# Designing a Nanobody Against a Monooxygenase Domain, One Substitution at a Time

The target is an antibiotic biosynthesis monooxygenase domain protein from *Leadbettera azotonutricia*, and the binder is a nanobody.

Target sequence: MKPCSCLLYLFSMLIRYNTAITLIRKDYMVKVIATNYLNPDKAKDAEPIFRELIAATRKEKGCIEYRLFKKNGEPGVYVFIEEWESQPILDKHMASEHFTRLIPQIDKFKIKDMGVQILEEFK

Starting nanobody, with residues numbered straight along the chain as for the target: QVQLVESGGGLVQAGGSLRLSCAASGFISSSAVLRWYRQAPGKEREWVAAITWRDGSAYYADSVKGRFTISRDNAKNTVYLQMNSLKPEDTAVYYCNVFNLTNANRYKSYWGQGTQVTVSA

Predicted complex (target, then binder):
Amino acid sequence: MKPCSCLLYLFSMLIRYNTAITLIRKDYMVKVIATNYLNPDKAKDAEPIFRELIAATRKEKGCIEYRLFKKNGEPGVYVFIEEWESQPILDKHMASEHFTRLIPQIDKFKIKDMGVQILEEFK
Amino acid sequence: QVQLVESGGGLVQAGGSLRLSCAASGFISSSAVLRWYRQAPGKEREWVAAITWRDGSAYYADSVKGRFTISRDNAKNTVYLQMNSLKPEDTAVYYCNVFNLTNANRYKSYWGQGTQVTVSA
């Protein structure tokens, strides 16, 4: 089993503690692929906005991975690969100041709604 | 497929209070974030507050912290903005927004038409 970031929350309880302190619930890591479909003729103008979003997001507590990729052979298609410690952490990200300010600015460039894929690791 | 209708705006003197409502029709995903924005004349639209639909966690722009409270009523598909200690600088059209996960696995923003808030000195 690969150690993942949700192991940090879980395993401090399971391995290090000699007490009967019990995790009331487990929050599972959330892996996300988010695909942004921008107008190819204007996508370059959105890139500074993406850079600001990435920089701010990587500072969030519980952000494990937040990387943006340009899809080969598909101009204007930008793909986030994300990992968050839990669903509440992802919810907080989507409610954050930088997300709520910057995503509507990026939306002006989109030609269709952002696609979302939730992934489970194959073990 | 989601429609948003804001209400509760109006004219108020500085120091006064208003409560805005945003009624949503259609499905709101548990993963949705509902938000308030505002736009003053000649300025860009700015974020004011957000609430997560799942657990009701609330977040605020620095300019409104301690004065504004966002809340939601899941049963009524409604989000609220209680605005206290209003200042002339709060004068704007207030917009409700939902960032919603659709059944096609896409996040989509839906916007209301806005409600005017005017704060006189």

Every structure and binding outcome below is computed, not measured: plausible, perhaps, but still a prediction.

## Round 1: Y59→M

Introduced into this binder, Y59→M is a predicted improvement for binding, and it becomes the new baseline. Position 59 is in CDR2, where the binder's Y59 packs against K92 and A95 on a target helix. M59 keeps both contacts and adds S96, while the binder's S57 now also touches K92. A likely reason is that methionine's slim, flexible, greasy chain suits this mixed surface at least as well as a rigid aromatic ring.

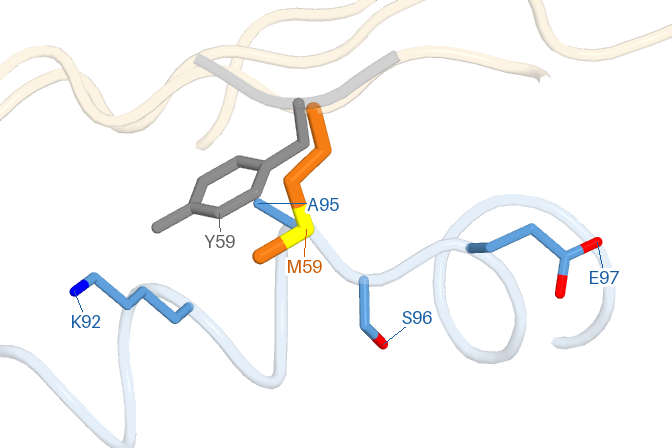
Y59→M in close-up, with the old side chain in gray, the new one in orange, and target residues K92, A95, S96 and E97 in blue. Throughout, dashed lines are the polar contacts of just the one model drawn; the text counts only contacts that most of the models share.

## Round 2: R35→K with A50→P

As for R35→K and A50→P, made together, the binder is predicted to end up binding better, and the pair joins the baseline. R35, in CDR1, packs on the target's T100. K35 keeps that contact, and its side chain also hydrogen-bonds to the backbone of M94. In CDR2, P50 rests on A95 just as A50 did. M59 loses its contacts with K92 and A95, so the gain isn't uniform. The new hydrogen bond may help, but the two changes were never separated, so neither can claim the credit.

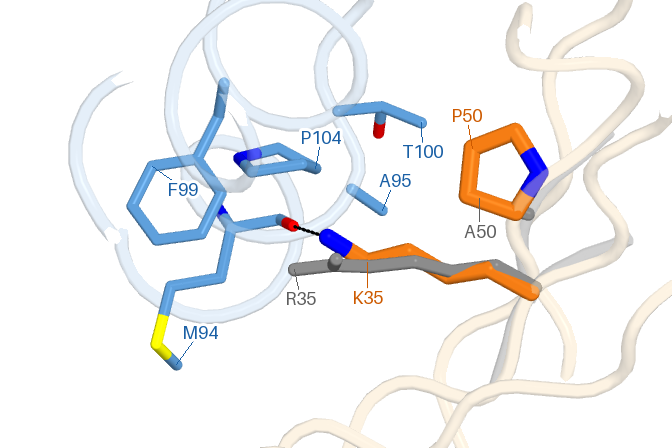
R35→K and A50→P in close-up, near target residues M94, A95, F99, T100 and P104.

## Round 3: S31→D with F99→G

Change: S31→D in CDR1 and F99→G in CDR3. Predicted verdict: strongly destabilizing for binding, so the baseline stands. Beforehand, S31 makes only slight contact with the target's Q87, D91 and M94, while the binder's F99 packs on the target's M94 and F99. The model gives no reliable placement for either new residue. Glycine has no side chain to replace the lost aromatic ring, and D31 brings a negative charge near the target's acidic D91. Either could plausibly hurt, and this round can't say which matters more.

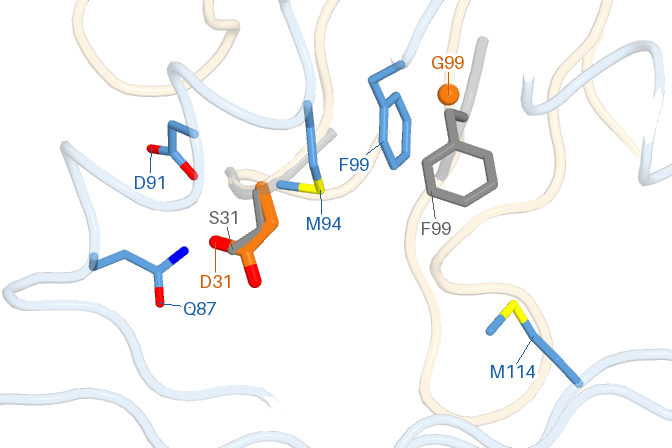
S31→D and F99→G in close-up, near target residues Q87, D91, M94, F99 and M114.

## Round 4: K108→R

Introduced into this binder, K108→R is predicted to be a neutral change for binding, and the baseline is kept. K108, in CDR3, packs on the target's D113 and forms a salt bridge with it. R108 does both as well. The like-for-like result probably reflects the conserved positive charge. K35 loses its hydrogen bond to the backbone of M94 in this model, with no clear effect on the predicted outcome.

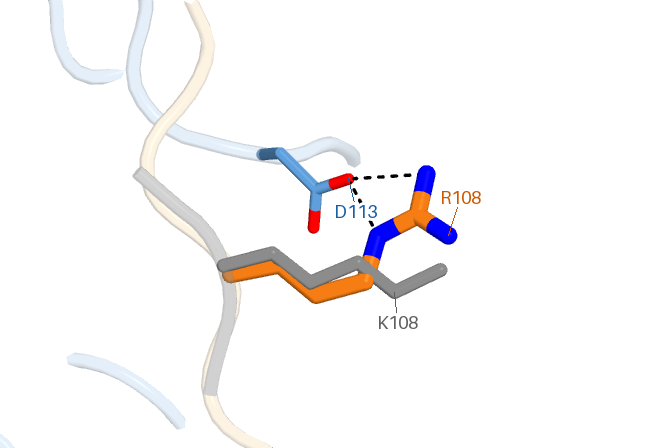
K108→R in close-up, beside target residue D113.

## Round 5: P50→Q

As for P50→Q, the binder is predicted to end up binding far worse, and the baseline doesn't move. P50 packs on the target's A95 from CDR2. The model can't place Q50 with any confidence, so there is no dependable new contact to read. Glutamine is longer, more flexible and more polar than proline, and it lacks the compact ring that sits against A95. Losing that ring is a reasonable suspect.

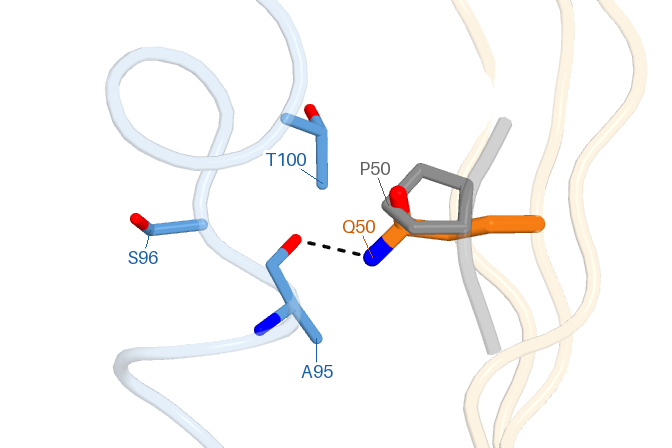
P50→Q in close-up, near target residues A95, S96 and T100.

## Round 6: V33→Y

Change: V33→Y, in CDR1. Predicted verdict: strongly destabilizing for binding, with the baseline unchanged. V33 packs on the target's M94 and A95. Y33 still touches M94 but gives up A95, gaining packing and a hydrogen bond with D91. K35 also picks up a hydrogen bond to T100. On paper that looks like a fair trade, yet the prediction disagrees. Tyrosine is much larger than valine, so its bulk may cost more at this spot than the new polar contacts return.

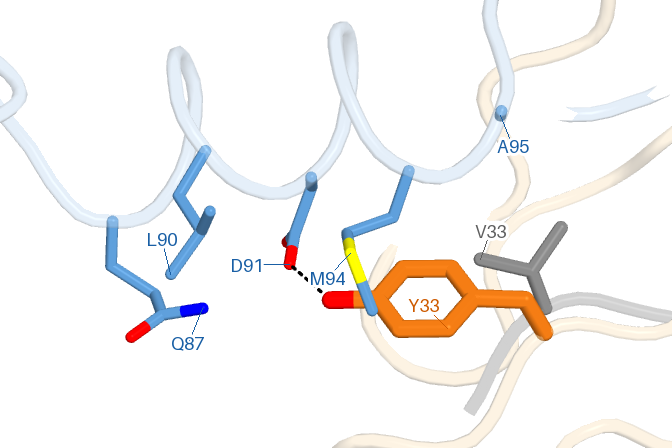
V33→Y in close-up, near target residues Q87, L90, D91, M94 and A95.

## Round 7: P50→E

Introduced into this binder, P50→E is predicted to be a severe setback for binding, and the baseline remains. P50's packing on A95 is again the contact at stake, and again the model offers no trustworthy position for the replacement. Glutamate adds a negative charge, but neutral glutamine fared just as badly here, so charge alone is unlikely to be the explanation. What the two share is the loss of proline's compact ring.

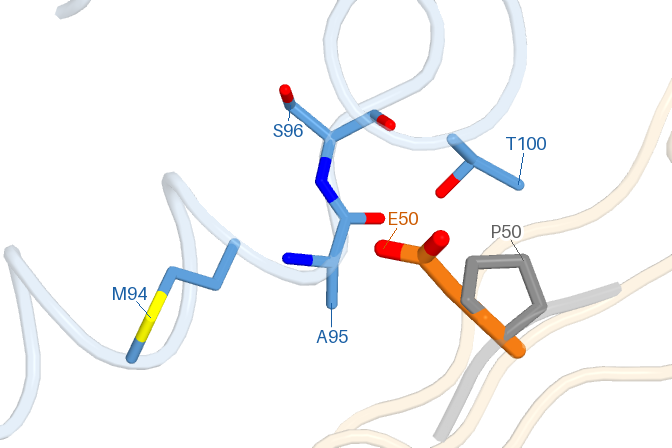
P50→E in close-up, with the variant laid onto the earlier design's pose, near target residues M94, A95, S96 and T100.

## Round 8: Y107→L

As for Y107→L, the binder is predicted to end up binding worse, so the baseline holds. Y107, in CDR3, packs on the target's M94, M114 and V116, and its backbone pairs with that of M114. L107 keeps the backbone pairing, M94 and M114, and swaps V116 for the target's F99. Other contacts shift both ways: the binder's L101 reaches V116, but K35 loses its hydrogen bond to M94, and Y37 loses T100 and P104. Leucine's shorter side chain probably spans this patch less well.

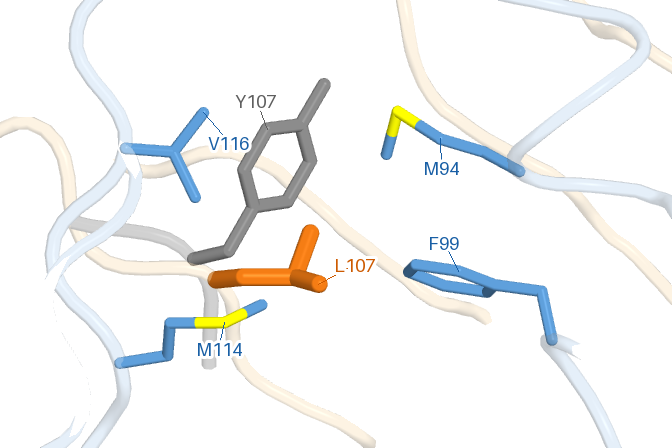
Y107→L in close-up, near target residues M94, F99, M114 and V116.

## Round 9: P50→T

Change: P50→T. Predicted verdict: strongly destabilizing for binding, and the baseline stays put. This time the replacement is small and still packs on A95, so the local contact survives. Elsewhere, K35 loses its hydrogen bond to the backbone of M94, and Y37 loses its packing on P104. Those losses may contribute, but they look modest beside the size of the predicted drop. Threonine lacks proline's rigid ring, which may matter more than the contact itself.

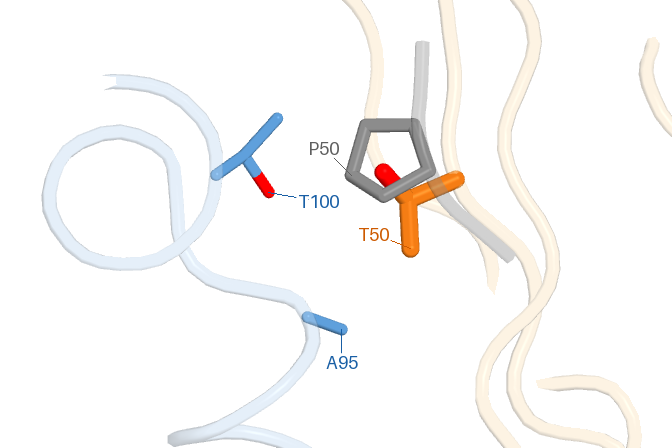
P50→T in close-up, near target residues A95 and T100.

## Round 10: P50→L with S57→Q

Introduced into this binder together, P50→L and S57→Q are predicted to be a severe setback for binding, and the baseline is retained. Both positions are in CDR2: P50 packs on the target's A95, and S57 on K92. Neither new side chain gets a reliable placement. Both are bulkier than what they replace, so crowding is possible, but with two changes at once the blame can't be divided.

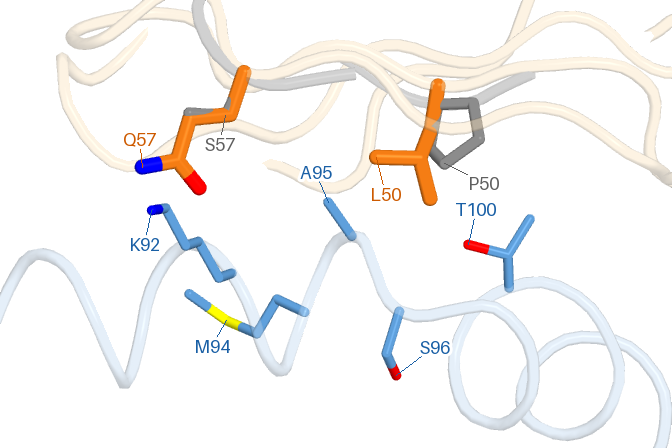
P50→L and S57→Q in close-up, with the variant laid onto the earlier design's pose, near target residues K92, M94, A95, S96 and T100.

## Round 11: Y107→R

As for Y107→R, the binder is predicted to end up binding better, and R107 enters the baseline. It keeps everything Y107 had: packing on M94, M114 and V116, plus the backbone pairing with M114. The only listed loss is the neighboring R106's packing on M114. Arginine is long enough to cover the same patch, and it adds a positive charge close to the target's acidic D113. That charge may help, though no salt bridge appears in this round's model.

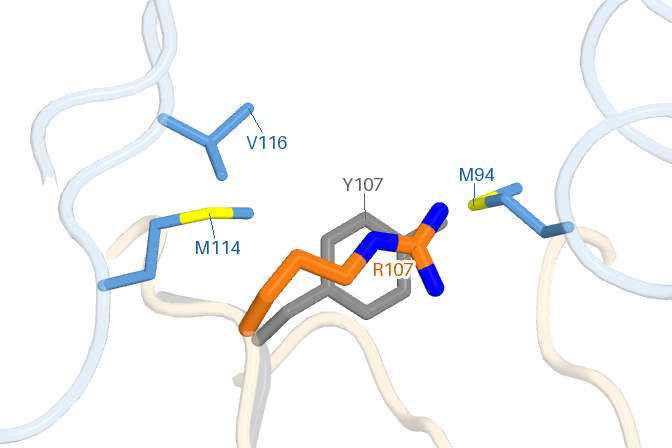
Y107→R in close-up, near target residues M94, M114 and V116.

## Round 12: W53→R

Change: W53→R, in CDR2. Predicted verdict: stabilizing for binding, and R53 joins the baseline. Neither the old tryptophan nor the new arginine makes a lasting contact with the target. The swap replaces a large aromatic side chain with a charged one, but the contacts don't explain why that should help.

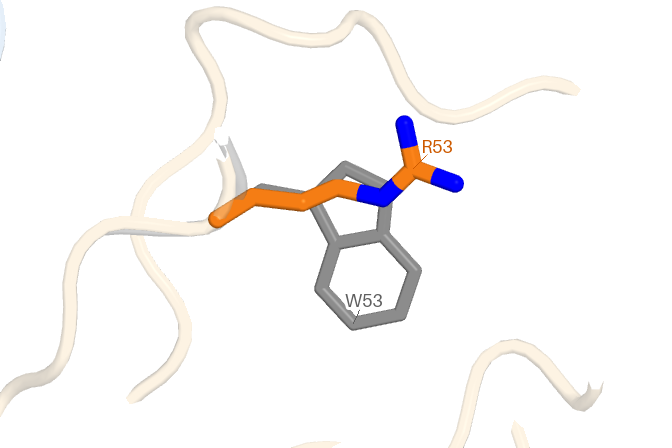
W53→R in close-up, with no target residue close enough to be drawn.

## Round 13: S31→Y

Introduced into this binder, S31→Y is predicted to be a severe setback for binding, and the baseline is unchanged. S31 packs on the target's Q87, and so does Y31. The differences lie further off: P50 gains T100, while L101 loses I118 and R107 loses a salt bridge with D113. Tyrosine's extra bulk may be poorly accommodated here, disturbing the fit beyond its own position.

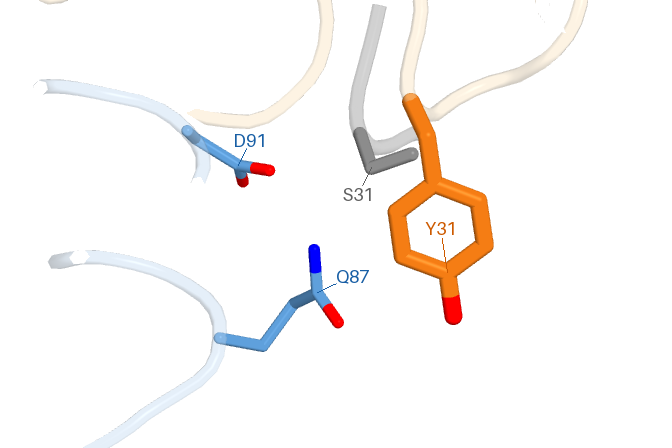
S31→Y in close-up, near target residues Q87 and D91.

## Round 14: P50→G

As for P50→G, the binder is predicted to end up binding far worse, leaving the baseline as it was. G50 has no side chain, and the contact with A95 disappears. R54 gains Q87, and S57 and M59 both gain K92, but Y37 loses P104, W47 loses R101 and M59 loses E97. Glycine is also the most flexible residue, the opposite of proline, so both packing and rigidity may be missed.

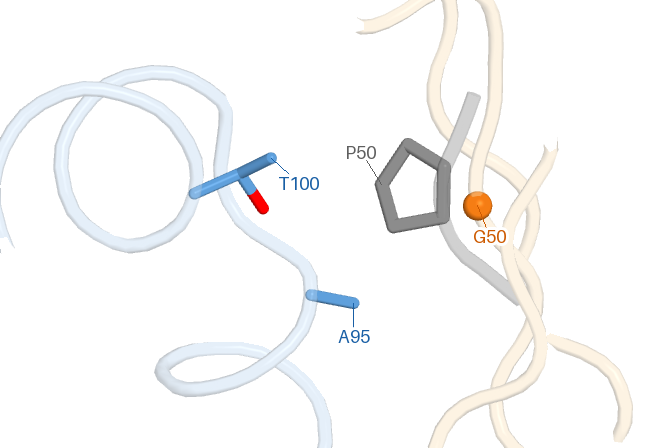
P50→G in close-up, near target residues A95 and T100.

## Round 15: N103→R

Change: N103→R, in CDR3. Predicted verdict: neutral for binding, and the baseline is kept. N103 packs on the target's I118, and its side chain hydrogen-bonds to that residue's backbone. R103 has no lasting contact. L101 also loses M94 and I118, and R107 loses its salt bridge with D113. In return, P50 gains T100, R54 gains Q87 and S57 gains K92. These gains may offset the losses, which would suggest that N103's contacts are dispensable.

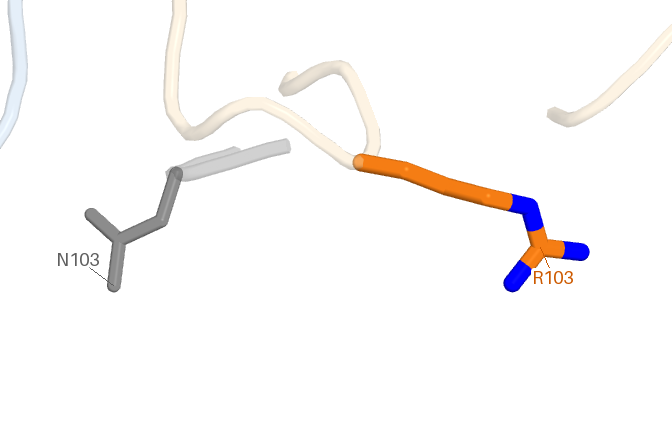
N103→R in close-up, with the old binder laid onto the new pose and no target residue close enough to be drawn.

## Round 16: P50→I

Introduced into this binder, P50→I is predicted to be a severe setback for binding, so the baseline stands. I50 packs on A95 and adds T100, and the binder's N105 and R106 gain contacts around V116, D113 and G115. Against that, L101 loses M94 and I118, and N103 loses its hydrogen bond to I118. Isoleucine is greasy like proline but bulkier and without the ring, so extra local contact evidently doesn't make it an equivalent.

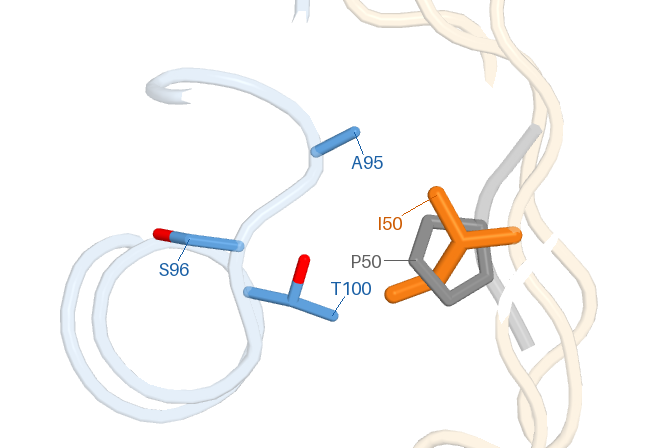
P50→I in close-up, near target residues A95, S96 and T100.

## The final design

The best design overall is the baseline from Round 12, carrying R35→K, A50→P, W53→R, Y59→M and Y107→R. It is predicted to bind far better than the starting nanobody.

Final nanobody: QVQLVESGGGLVQAGGSLRLSCAASGFISSSAVLKWYRQAPGKEREWVAPITRRDGSAMYADSVKGRFTISRDNAKNTVYLQMNSLKPEDTAVYYCNVFNLTNANRRKSYWGQGTQVTVSA

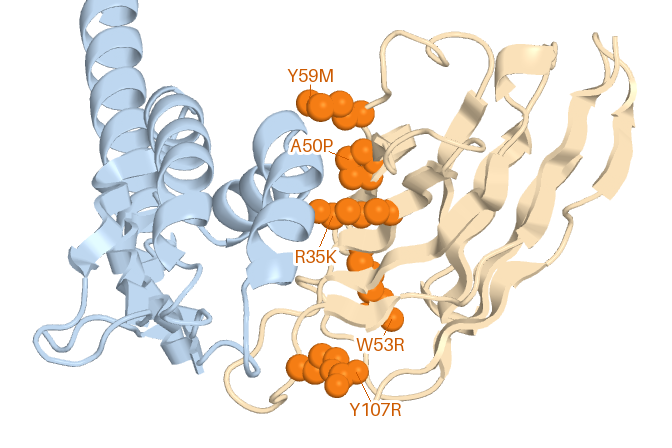
The whole final complex, with the target in pale blue, the binder in pale orange, and side chains that differ from the start shown as orange spheres.

## What this target wants from a binder

The predictions favor a snug fit against the target helix around M94, A95 and T100. Position 50 is the most demanding: keep proline. Q, E, T, G and I each cost a great deal there, as did L alongside S57→Q, even when contact with A95 survived. The original alanine was never compared on its own, so proline's edge over it is unproven.

Nearby, position 33 favors a compact, greasy valine over tyrosine. Position 31 appears to prefer a small serine: tyrosine fared badly, while aspartate was tested only alongside the loss of F99. That same pairing makes an aromatic at 99 a sensible choice, not a proven need. Lysine at 35 works well with P50, but its separate contribution is unknown. At 59, flexible methionine is favored over tyrosine.

Toward the target's D113, M114 and V116, position 107 favors a long side chain, with arginine ahead of tyrosine and tyrosine ahead of leucine. Position 108 accepts either lysine or arginine, consistent with a need for positive charge facing D113. Position 103 looks tolerant, and arginine at 53 is favored for reasons the contacts don't reveal.

Above all, avoid adding bulk at 31 or 33, or replacing P50, just to collect contacts: several variants here gained some and were still predicted to bind far worse.